Mutations in a minibinder against 3-dehydroquinate dehydratase

The target was 3-dehydroquinate dehydratase from Actinomycetota, an enzyme of the shikimate pathway. Its site was formed mostly by loops and helices, with a mixture of aromatic, polar and charged side chains.

Target sequence: MKILVLNGPNIGRLGTREPDVYGYATYDDLIDVCQKAASKLNVSVDVRQTDTEGRMLAWLHEATDERYPVVLNPAAWTHYSIAVRDACAALSAPLVEIHLTNVHTREEFRRMSVISPVAAGVICGLGLAGYELALQWLATVKQREPREHGGVLSLVDPSN

The binder had two helices and a C-terminal tail, and at first it had no reliably modelled position on the enzyme.

Starting binder: MENLSLEELKKEILKIIQEIQEKYKSGEIKSGLSEEAKALEKEFLKLVKAYAKKDPDFRFDDF

The predicted pose of the binder on its target:
Amino acid sequence: MKILVLNGPNIGRLGTREPDVYGYATYDDLIDVCQKAASKLNVSVDVRQTDTEGRMLAWLHEATDERYPVVLNPAAWTHYSIAVRDACAALSAPLVEIHLTNVHTREEFRRMSVISPVAAGVICGLGLAGYELALQWLATVKQREPREHGGVLSLVDPSN
Amino acid sequence: MENLSLEELKKEILKIIQEIQEKYKSGEIKSGLSEEAKALEKEFLKLVKAYAKKDPDFRFDDF
Repeated sequence: MKILVLNGPNIGRLGTREPDVYGYATYDDLIDVCQKAASKLNVSVDVRQTDTEGRMLAWLHEATDERYPVVLNPAAWTHYSIAVRDACAALSAPLVEIHLTNVHTREEFRRMSVISPVAAGVICGLGLAGYELALQWLATVKQREPREHGGVLSLVDPSN
Repeated sequence: MENLSLEELKKEILKIIQEIQEKYKSGEIKSGLSEEAKALEKEFLKLVKAYAKKDPDFRFDDF
């Protein structure tokens, strides 16, 4: 099982500004947290970051084609990008939306998400631990999901 | 925009987000690659940049 961890604009600069909740956590620390979590869960993870919408769309299309589950921190795209929302809606496996801070404690516009209506769930306010929790949930859902052969979802499997 | 207060910027940002969502639901925006979507995205980013200059508590994941 391979999971894509996709990060939107400016997440690659994590740790260069306002380190109050996360201390001095960096993007390399984010990668490390994801890789350590994946090792414990016996899954493969691929952690990526881009500042361009086109690259993110290509990665979401890849996840659809390969049936990869996704952990997505959409950053600013959260609030407005219908293109990213469309690509998320087309995913063939679950998506968990992640935010490092608790967006619900801030201005009303910060909690507005065009992604959350098409996500399986949202984790916010837990810092880098949110990535670990999302990976754990996705690994657990995959193991218990009726999509395995002989489950409920096998009723829609062409092998019948 | 440069003369808008933080409170005025909050209102304008929320207004743009709501407009994007409403136009998507109505079918007026059919694709995130449309000129209408790009125009609204551009306005949103201008407002967020002005907001970031005035808000000392600006966070990366809110950008």

All structures and binding outcomes here came from prediction, and none was measured. Each mutant was made from, and compared with, the best binder so far, called the working design. Mutations always refer to the binder.

1. p.Asp57Pro was predicted to be tolerated, with no real change. Proline restricts a backbone, but placing one in the tail left the binder's position as uncertain as before. The working design stayed the same.

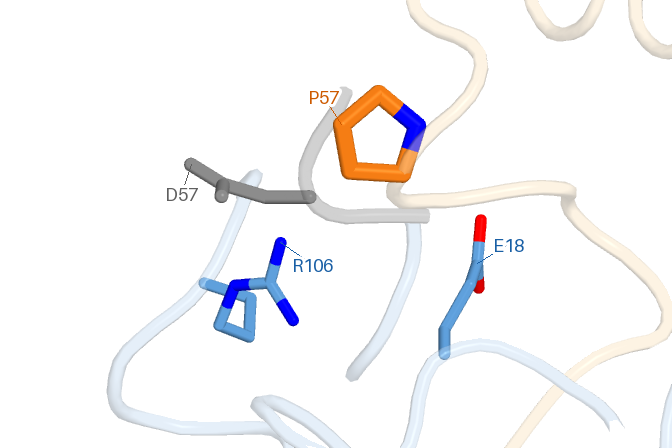
The p.Asp57Pro mutation near target Glu18 and Arg106, with the old side chain gray, the new one orange and target residues blue. Here and below, any dashes link polar atoms that lie close in one sampled model; the text follows the consensus of the predictions, so the two can differ.

2. p.Phe44Asp/p.Asp55Ser/p.Arg59Tyr was disfavored by the calculation and dropped. It exchanged an aromatic ring for a charge in the second helix and removed two charges from the tail. Neither version docked convincingly, so contacts offered no explanation.

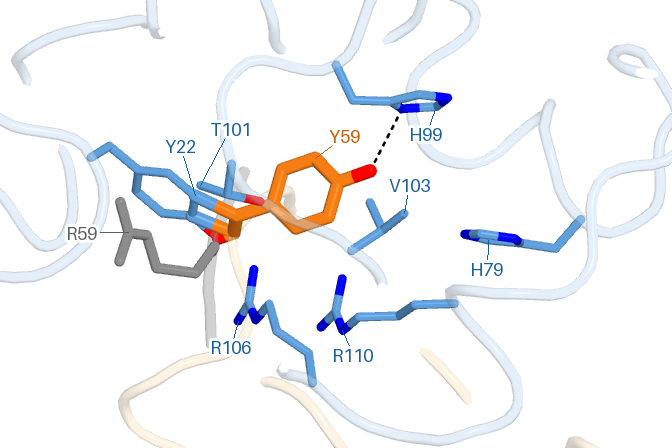
The p.Arg59Tyr mutation with target Tyr22, His79, His99 and Arg110.

3. p.Lys10Thr/p.Ile17Ala/p.Tyr24Asp brought neither a predicted gain nor a loss. Shortening three side chains on the first helix produced no dependable binding mode, and the starting sequence remained the working design.

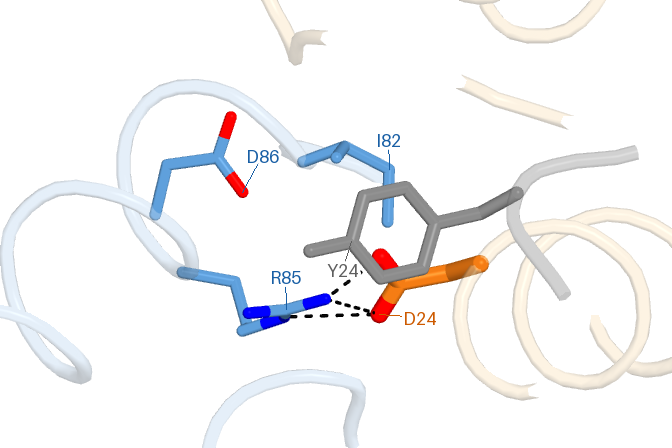
The p.Tyr24Asp mutation with target Ile82, Arg85 and Asp86.

4. With p.Lys10Asp/p.Ile17Gln/p.Ile20Met, the modelled interface improved, and a defined pose emerged. Binder Gln17 hydrogen-bonded to the backbone of target His79 and Phe109 and lay against Phe109 and Met112. Binder Met20 met target Tyr80, while binder Asp10 sat near the like-charged target Glu108. An amide can make bonds that isoleucine cannot, which may have helped, but no mutation was isolated. All three were kept.

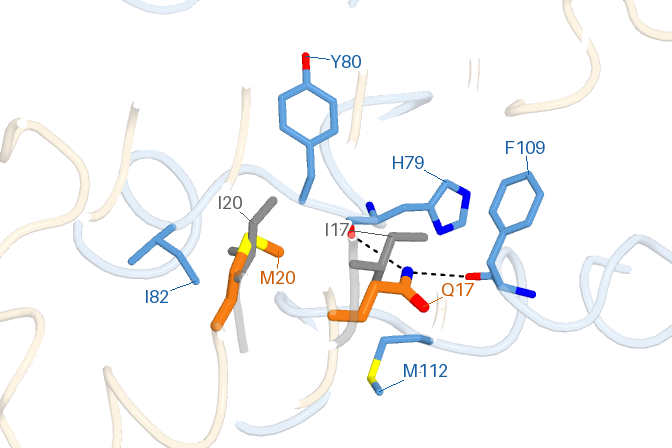
The p.Ile17Gln and p.Ile20Met mutations with target His79, Tyr80, Phe109 and Met112.

5. p.Asp62Asn was predicted to be damaging and was rejected. In the tail, Asp62 had touched target His79 and formed a salt bridge with target Arg110. With the neutral amide the pose became uncertain, suggesting that this version of the tail relied on the charge pair.

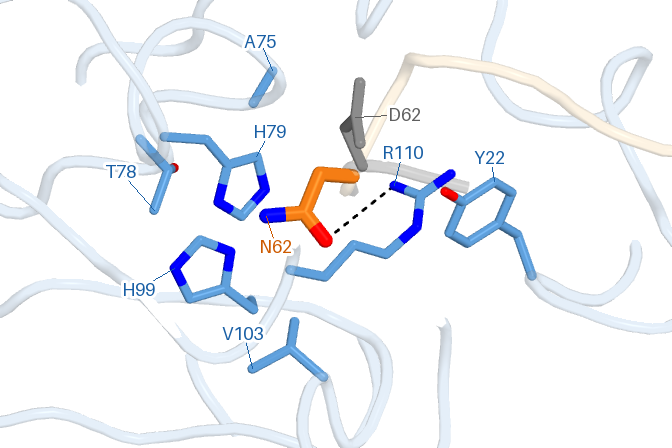
The p.Asp62Asn mutation with target His79, His99 and Arg110.

6. p.Ile13Leu left the modelled interface about as good as before. Both isomers rested against target Phe109 from the first helix. Binder Phe44 also reached that ring and binder Asp62 gained a backbone bond to target His99, but binder Asp61 approached the like-charged target Glu18. The mutation was not retained.

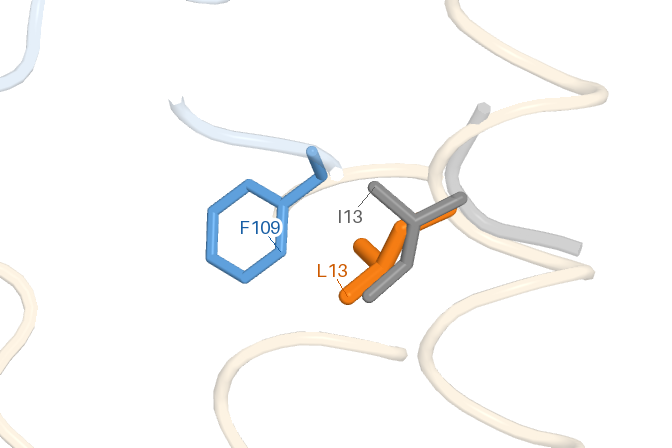
The p.Ile13Leu mutation with target Phe109.

7. p.Phe63Leu was predicted to be tolerated, without advantage, and was set aside. The binder's terminal ring had nestled among target Asn10, Ile11, Leu14 and Tyr22, whereas leucine only grazed Tyr22, Asn73 and His99. The ring's contacts apparently contributed little.

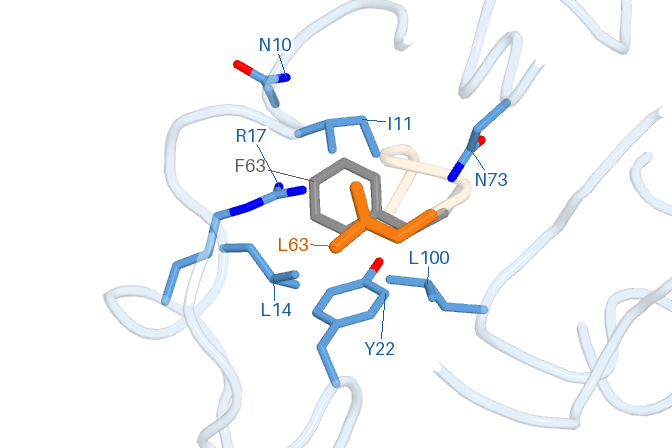
The p.Phe63Leu mutation with target Asn10, Ile11, Leu14 and Tyr22.

8. p.Leu14Val/p.Phe60Leu/p.Phe63Gln was predicted to bind more tightly and became the working design. Binder Val14 kept leucine's contacts with target Glu108 and Phe109. Where Phe60 had found no stable partner, Leu60 met target Ala76 and Phe109 and bonded through its backbone to Arg110. Binder Gln63 hydrogen-bonded to target His79 and His99, and through its backbone to Tyr22, Leu100 and Thr101. Binder Asp62 lost its salt bridge and neared target Glu18. A better-seated tail plausibly explained the gain, although credit could not be divided.

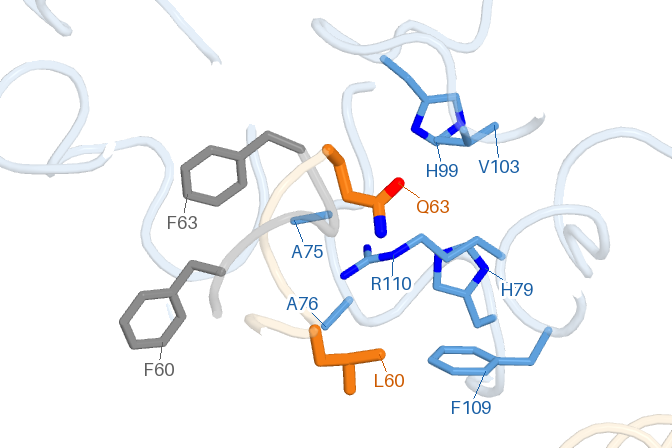
The p.Phe63Gln and p.Phe60Leu mutations with target Ala76, His79, His99 and Phe109.

9. p.Met20Phe gave a predicted loss, so methionine stayed. It had touched target Tyr80 and Ile82, while the ring reached only Ile82. Binder Lys38 also lost its salt bridge to target Glu53, and binder Gln63 its bonds to both target histidines. The rigid ring may have shifted the whole binder.

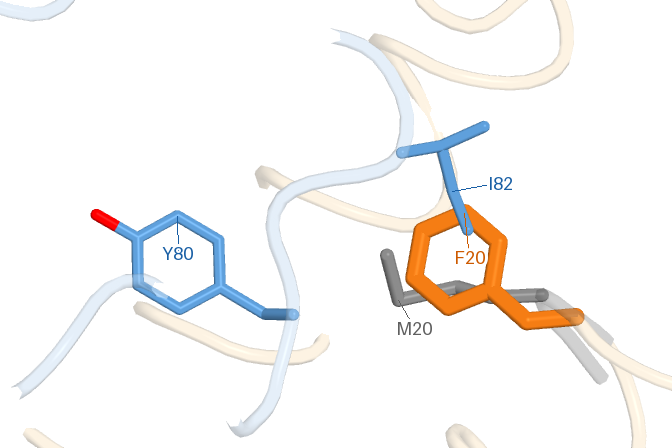
The p.Met20Phe mutation with target Tyr80 and Ile82.

10. p.Asp62Asn, on the current working design, was predicted to be advantageous and was kept. Aspartate had paired with target Arg17 but lay close to Glu18. Asparagine instead hydrogen-bonded to target His79 and Arg110, touched Val103, and made backbone bonds to Thr101 and Arg106. The result reversed that of mutant 5, perhaps because the charge pair with Arg110 had already gone and an amide better suited the rearranged tail.

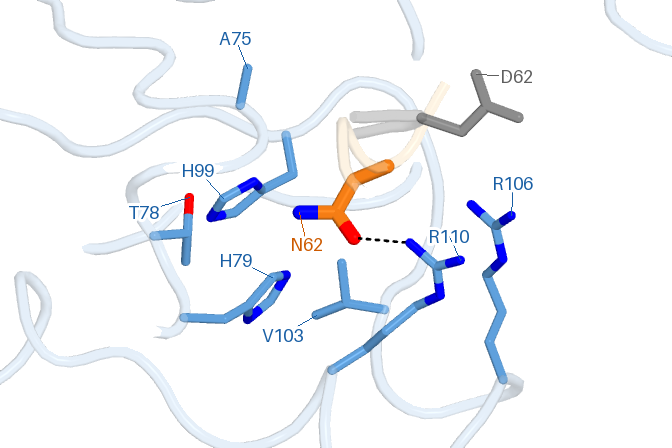
The p.Asp62Asn mutation with target His79, Val103, Arg106 and Arg110.

11. p.Ile13Leu was now favored by the calculation and carried forward. Leucine lay against target Phe109 just as isoleucine had, while binder Met20 lost touch with target Ile82 and binder Leu60 with target His79. These contacts did not explain why a previously neutral mutation helped.

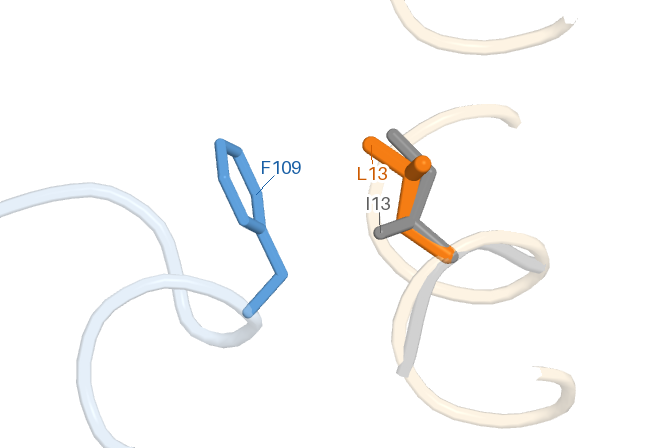
The p.Ile13Leu mutation beside target Phe109.

12. p.Arg59Phe produced a large predicted loss and was discarded. Like arginine, phenylalanine leaned on target Arg17 and made a backbone bond to Arg110, and it even removed a close pairing of positive charges. The contacts therefore left the loss unexplained.

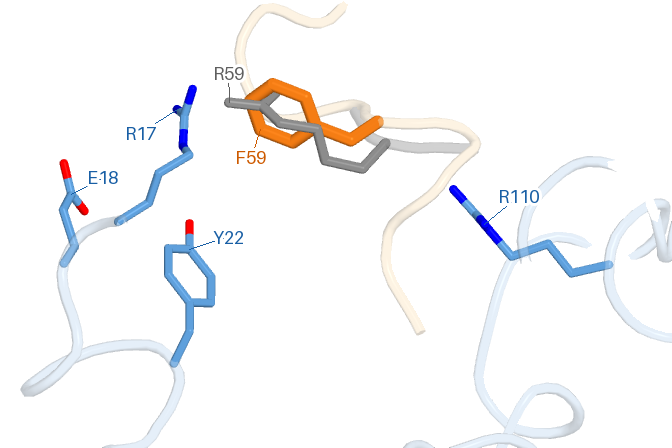
The p.Arg59Phe mutation with target Arg17, Glu18 and Arg110.

13. p.Gln21Met/p.Glu41Ala/p.Arg59Phe was predicted to bind far more weakly and was also discarded. Binder Met21 gained contact with target Met112, but binder Ala41 lacked glutamate's hydrogen bond to the backbone of target Ile82, and binder Phe59 did not reach target Arg17. Given mutant 12, the phenylalanine could have accounted for much of the damage.

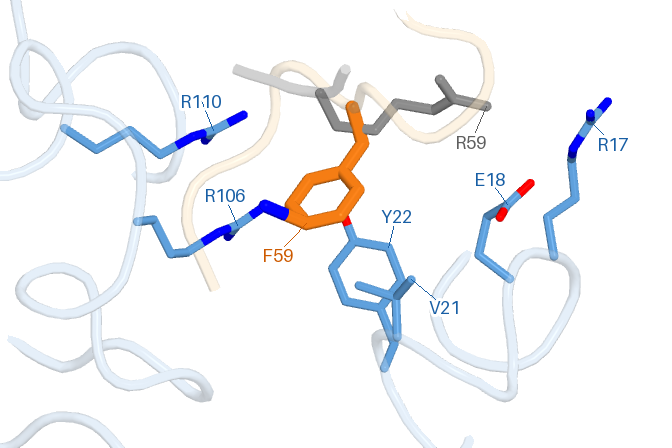
The p.Arg59Phe mutation with target Arg17, Tyr22 and Arg110.

14. With p.Arg59His/p.Asp61Glu/p.Gln63Ser, the modelled interface deteriorated, and none was kept. Binder His59 added a hydrogen bond to target Glu18, and binder Glu61 preserved aspartate's links to target Asn10 and Arg17. Binder Ser63 bonded to target Ala75, His79 and Leu100, where Gln63 by now made only glancing contacts. The extra hydrogen bonds did not translate into a gain, and the cause remained unclear.

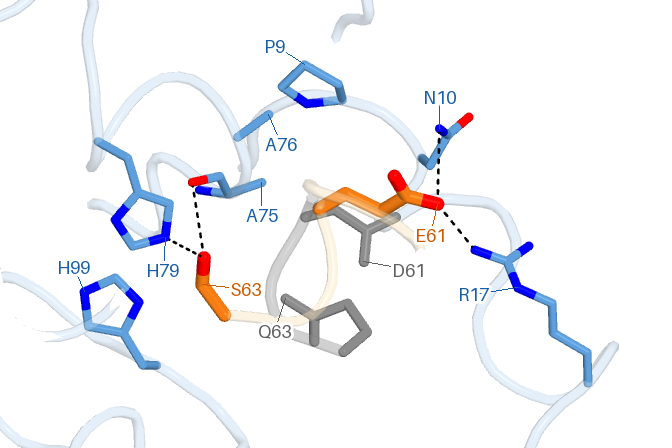
The p.Gln63Ser and p.Asp61Glu mutations with target Asn10, Arg17, Ala75 and His79, the old binder being laid onto the new pose.

15. p.Arg59Lys/p.Asn62Asp/p.Gln63Phe was strongly disfavored by the calculation and rejected. Binder Lys59 kept contact with target Arg17 and Arg110. Binder Asp62 formed salt bridges with target Arg106 and Arg110 but lost asparagine's bond to His79, and binder Phe63 settled among target Ile11, Leu14 and Tyr22. Holding charged groups in a crowded site may have cost more than pairing repaid, though any of the mutations could have been responsible.

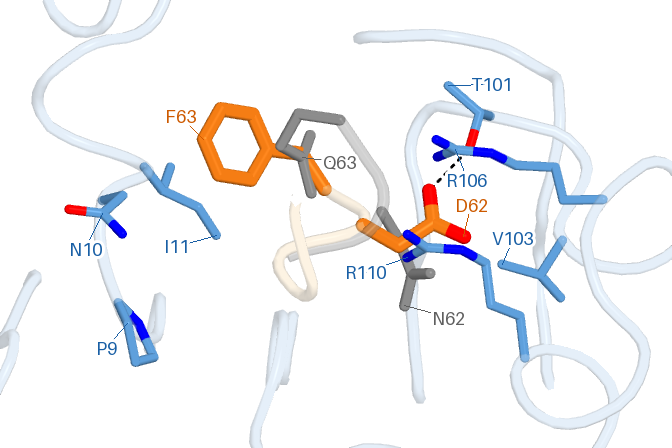
The p.Gln63Phe and p.Asn62Asp mutations with target Asn10, Ile11, Arg106 and Arg110.

16. p.Asp10Glu/p.Leu13Phe/p.Tyr24Asn was predicted to be severely damaging and went no further. Binder Glu10 lost aspartate's hydrogen bonds to the backbone of target Glu108 and Phe109, while binder Phe13 still touched Phe109. Binder Tyr24 had covered target Ile82 and Arg85 and bonded to Asp86, but asparagine merely brushed the first two. The first helix probably loosened at both ends.

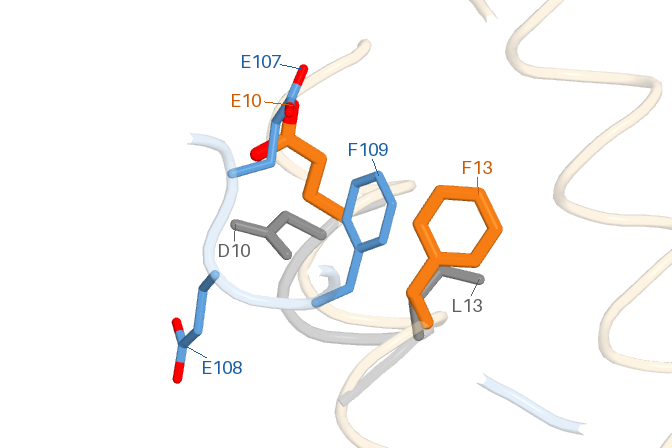
The p.Asp10Glu and p.Leu13Phe mutations with target Glu107, Glu108 and Phe109.

17. p.Gln21Met alone was predicted to be tolerated, with little difference. Glutamine had no consistent partner, whereas methionine reached target Met112 and Val114. This added hydrophobic contact brought no clear benefit, so Gln21 stayed.

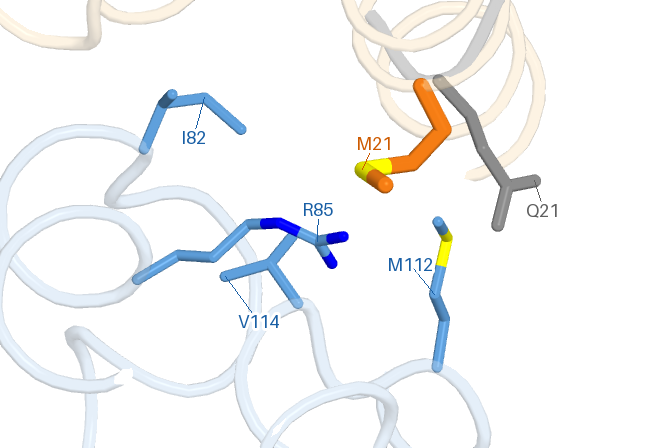
The p.Gln21Met mutation with target Met112 and Val114.

18. p.Glu41Ala alone was predicted to weaken binding and was dropped. From the second helix, alanine still touched target Tyr80 but could not hydrogen-bond to the backbone of Ile82. That bond apparently outweighed any repulsion between the glutamate and target Glu53.

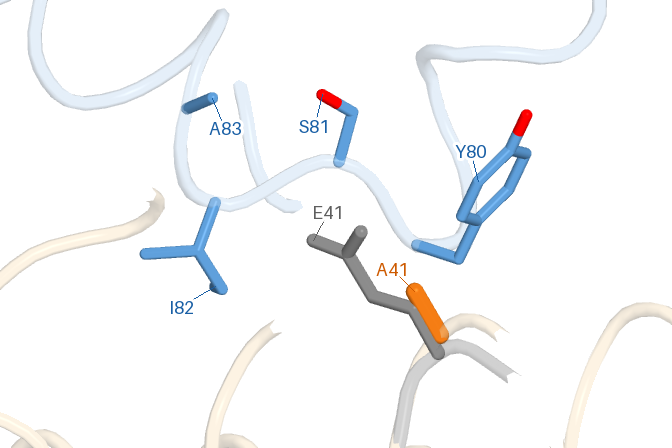
The p.Glu41Ala mutation with target Tyr80 and Ile82.

19. With p.Gln17Ala/p.Gln21Ile/p.Asn62Asp, the modelled interface deteriorated sharply, and the working design stood. Binder Ala17 retained contact with target Met112 but lost the bonds to the backbone of His79 and Phe109. Binder Asp62 only skimmed target Thr101, Arg106 and Arg110. Binder Ile21 reached target Val114, which probably could not compensate for losing both amide anchors.

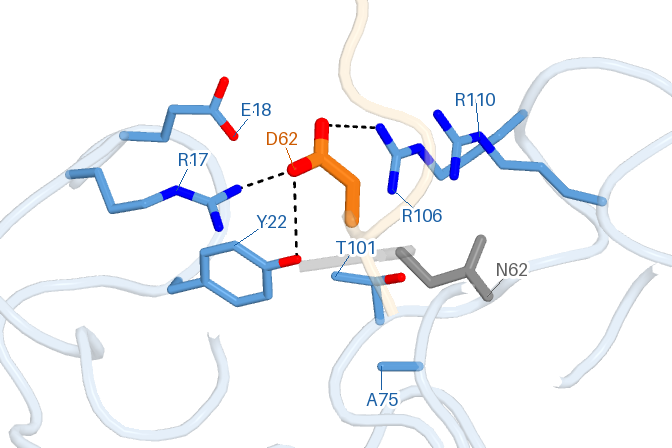
The p.Asn62Asp mutation with target Thr101, Arg106 and Arg110.

The best design overall was mutant 11, combining p.Lys10Asp/p.Ile13Leu/p.Leu14Val/p.Ile17Gln/p.Ile20Met/p.Phe60Leu/p.Asp62Asn/p.Phe63Gln. Its interface was confidently modelled, and the calculation favored it greatly over the start.

Final binder: MENLSLEELDKELVKIQQEMQEKYKSGEIKSGLSEEAKALEKEFLKLVKAYAKKDPDFRLDNQ

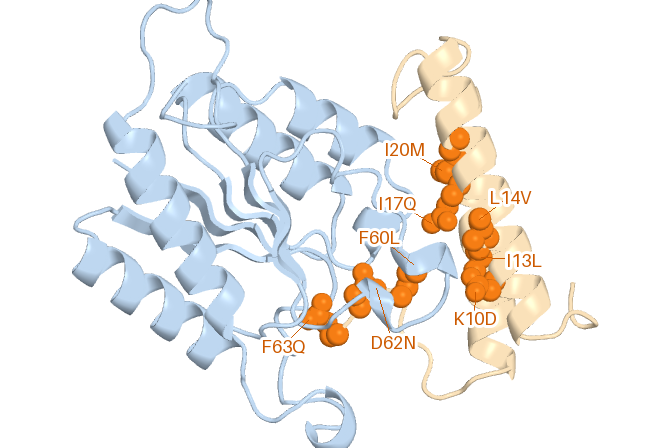
The final complex, with the target pale blue, the binder pale orange and side chains differing from the start as orange spheres.

The predictions favored a hydrophobic cover for target Phe109 and Tyr80, supplied by binder Leu13, Val14, Met20, Phe44, Leu45, Phe58 and Leu60. Around it, they favored polar side chains that reached the target's backbone, namely binder Asp10, Gln17 and Glu41, with binder Tyr24 spanning target Ile82, Arg85 and Asp86. Among those four, only Glu41 was tested alone. In the final tail, they favored arginine at binder position 59 and a neutral amide at 62, bonding to target His79 and Arg110, while binder Asp61 paired with target Arg17.

The changes to avoid, by these predictions, were phenylalanine at binder positions 20 or 59, alanine at 41, and a return to aspartate at 62 once the tail had rearranged. Extra contacts or relief of like charges did not guarantee a predicted gain, and a mutation's value depended on the sequence around it.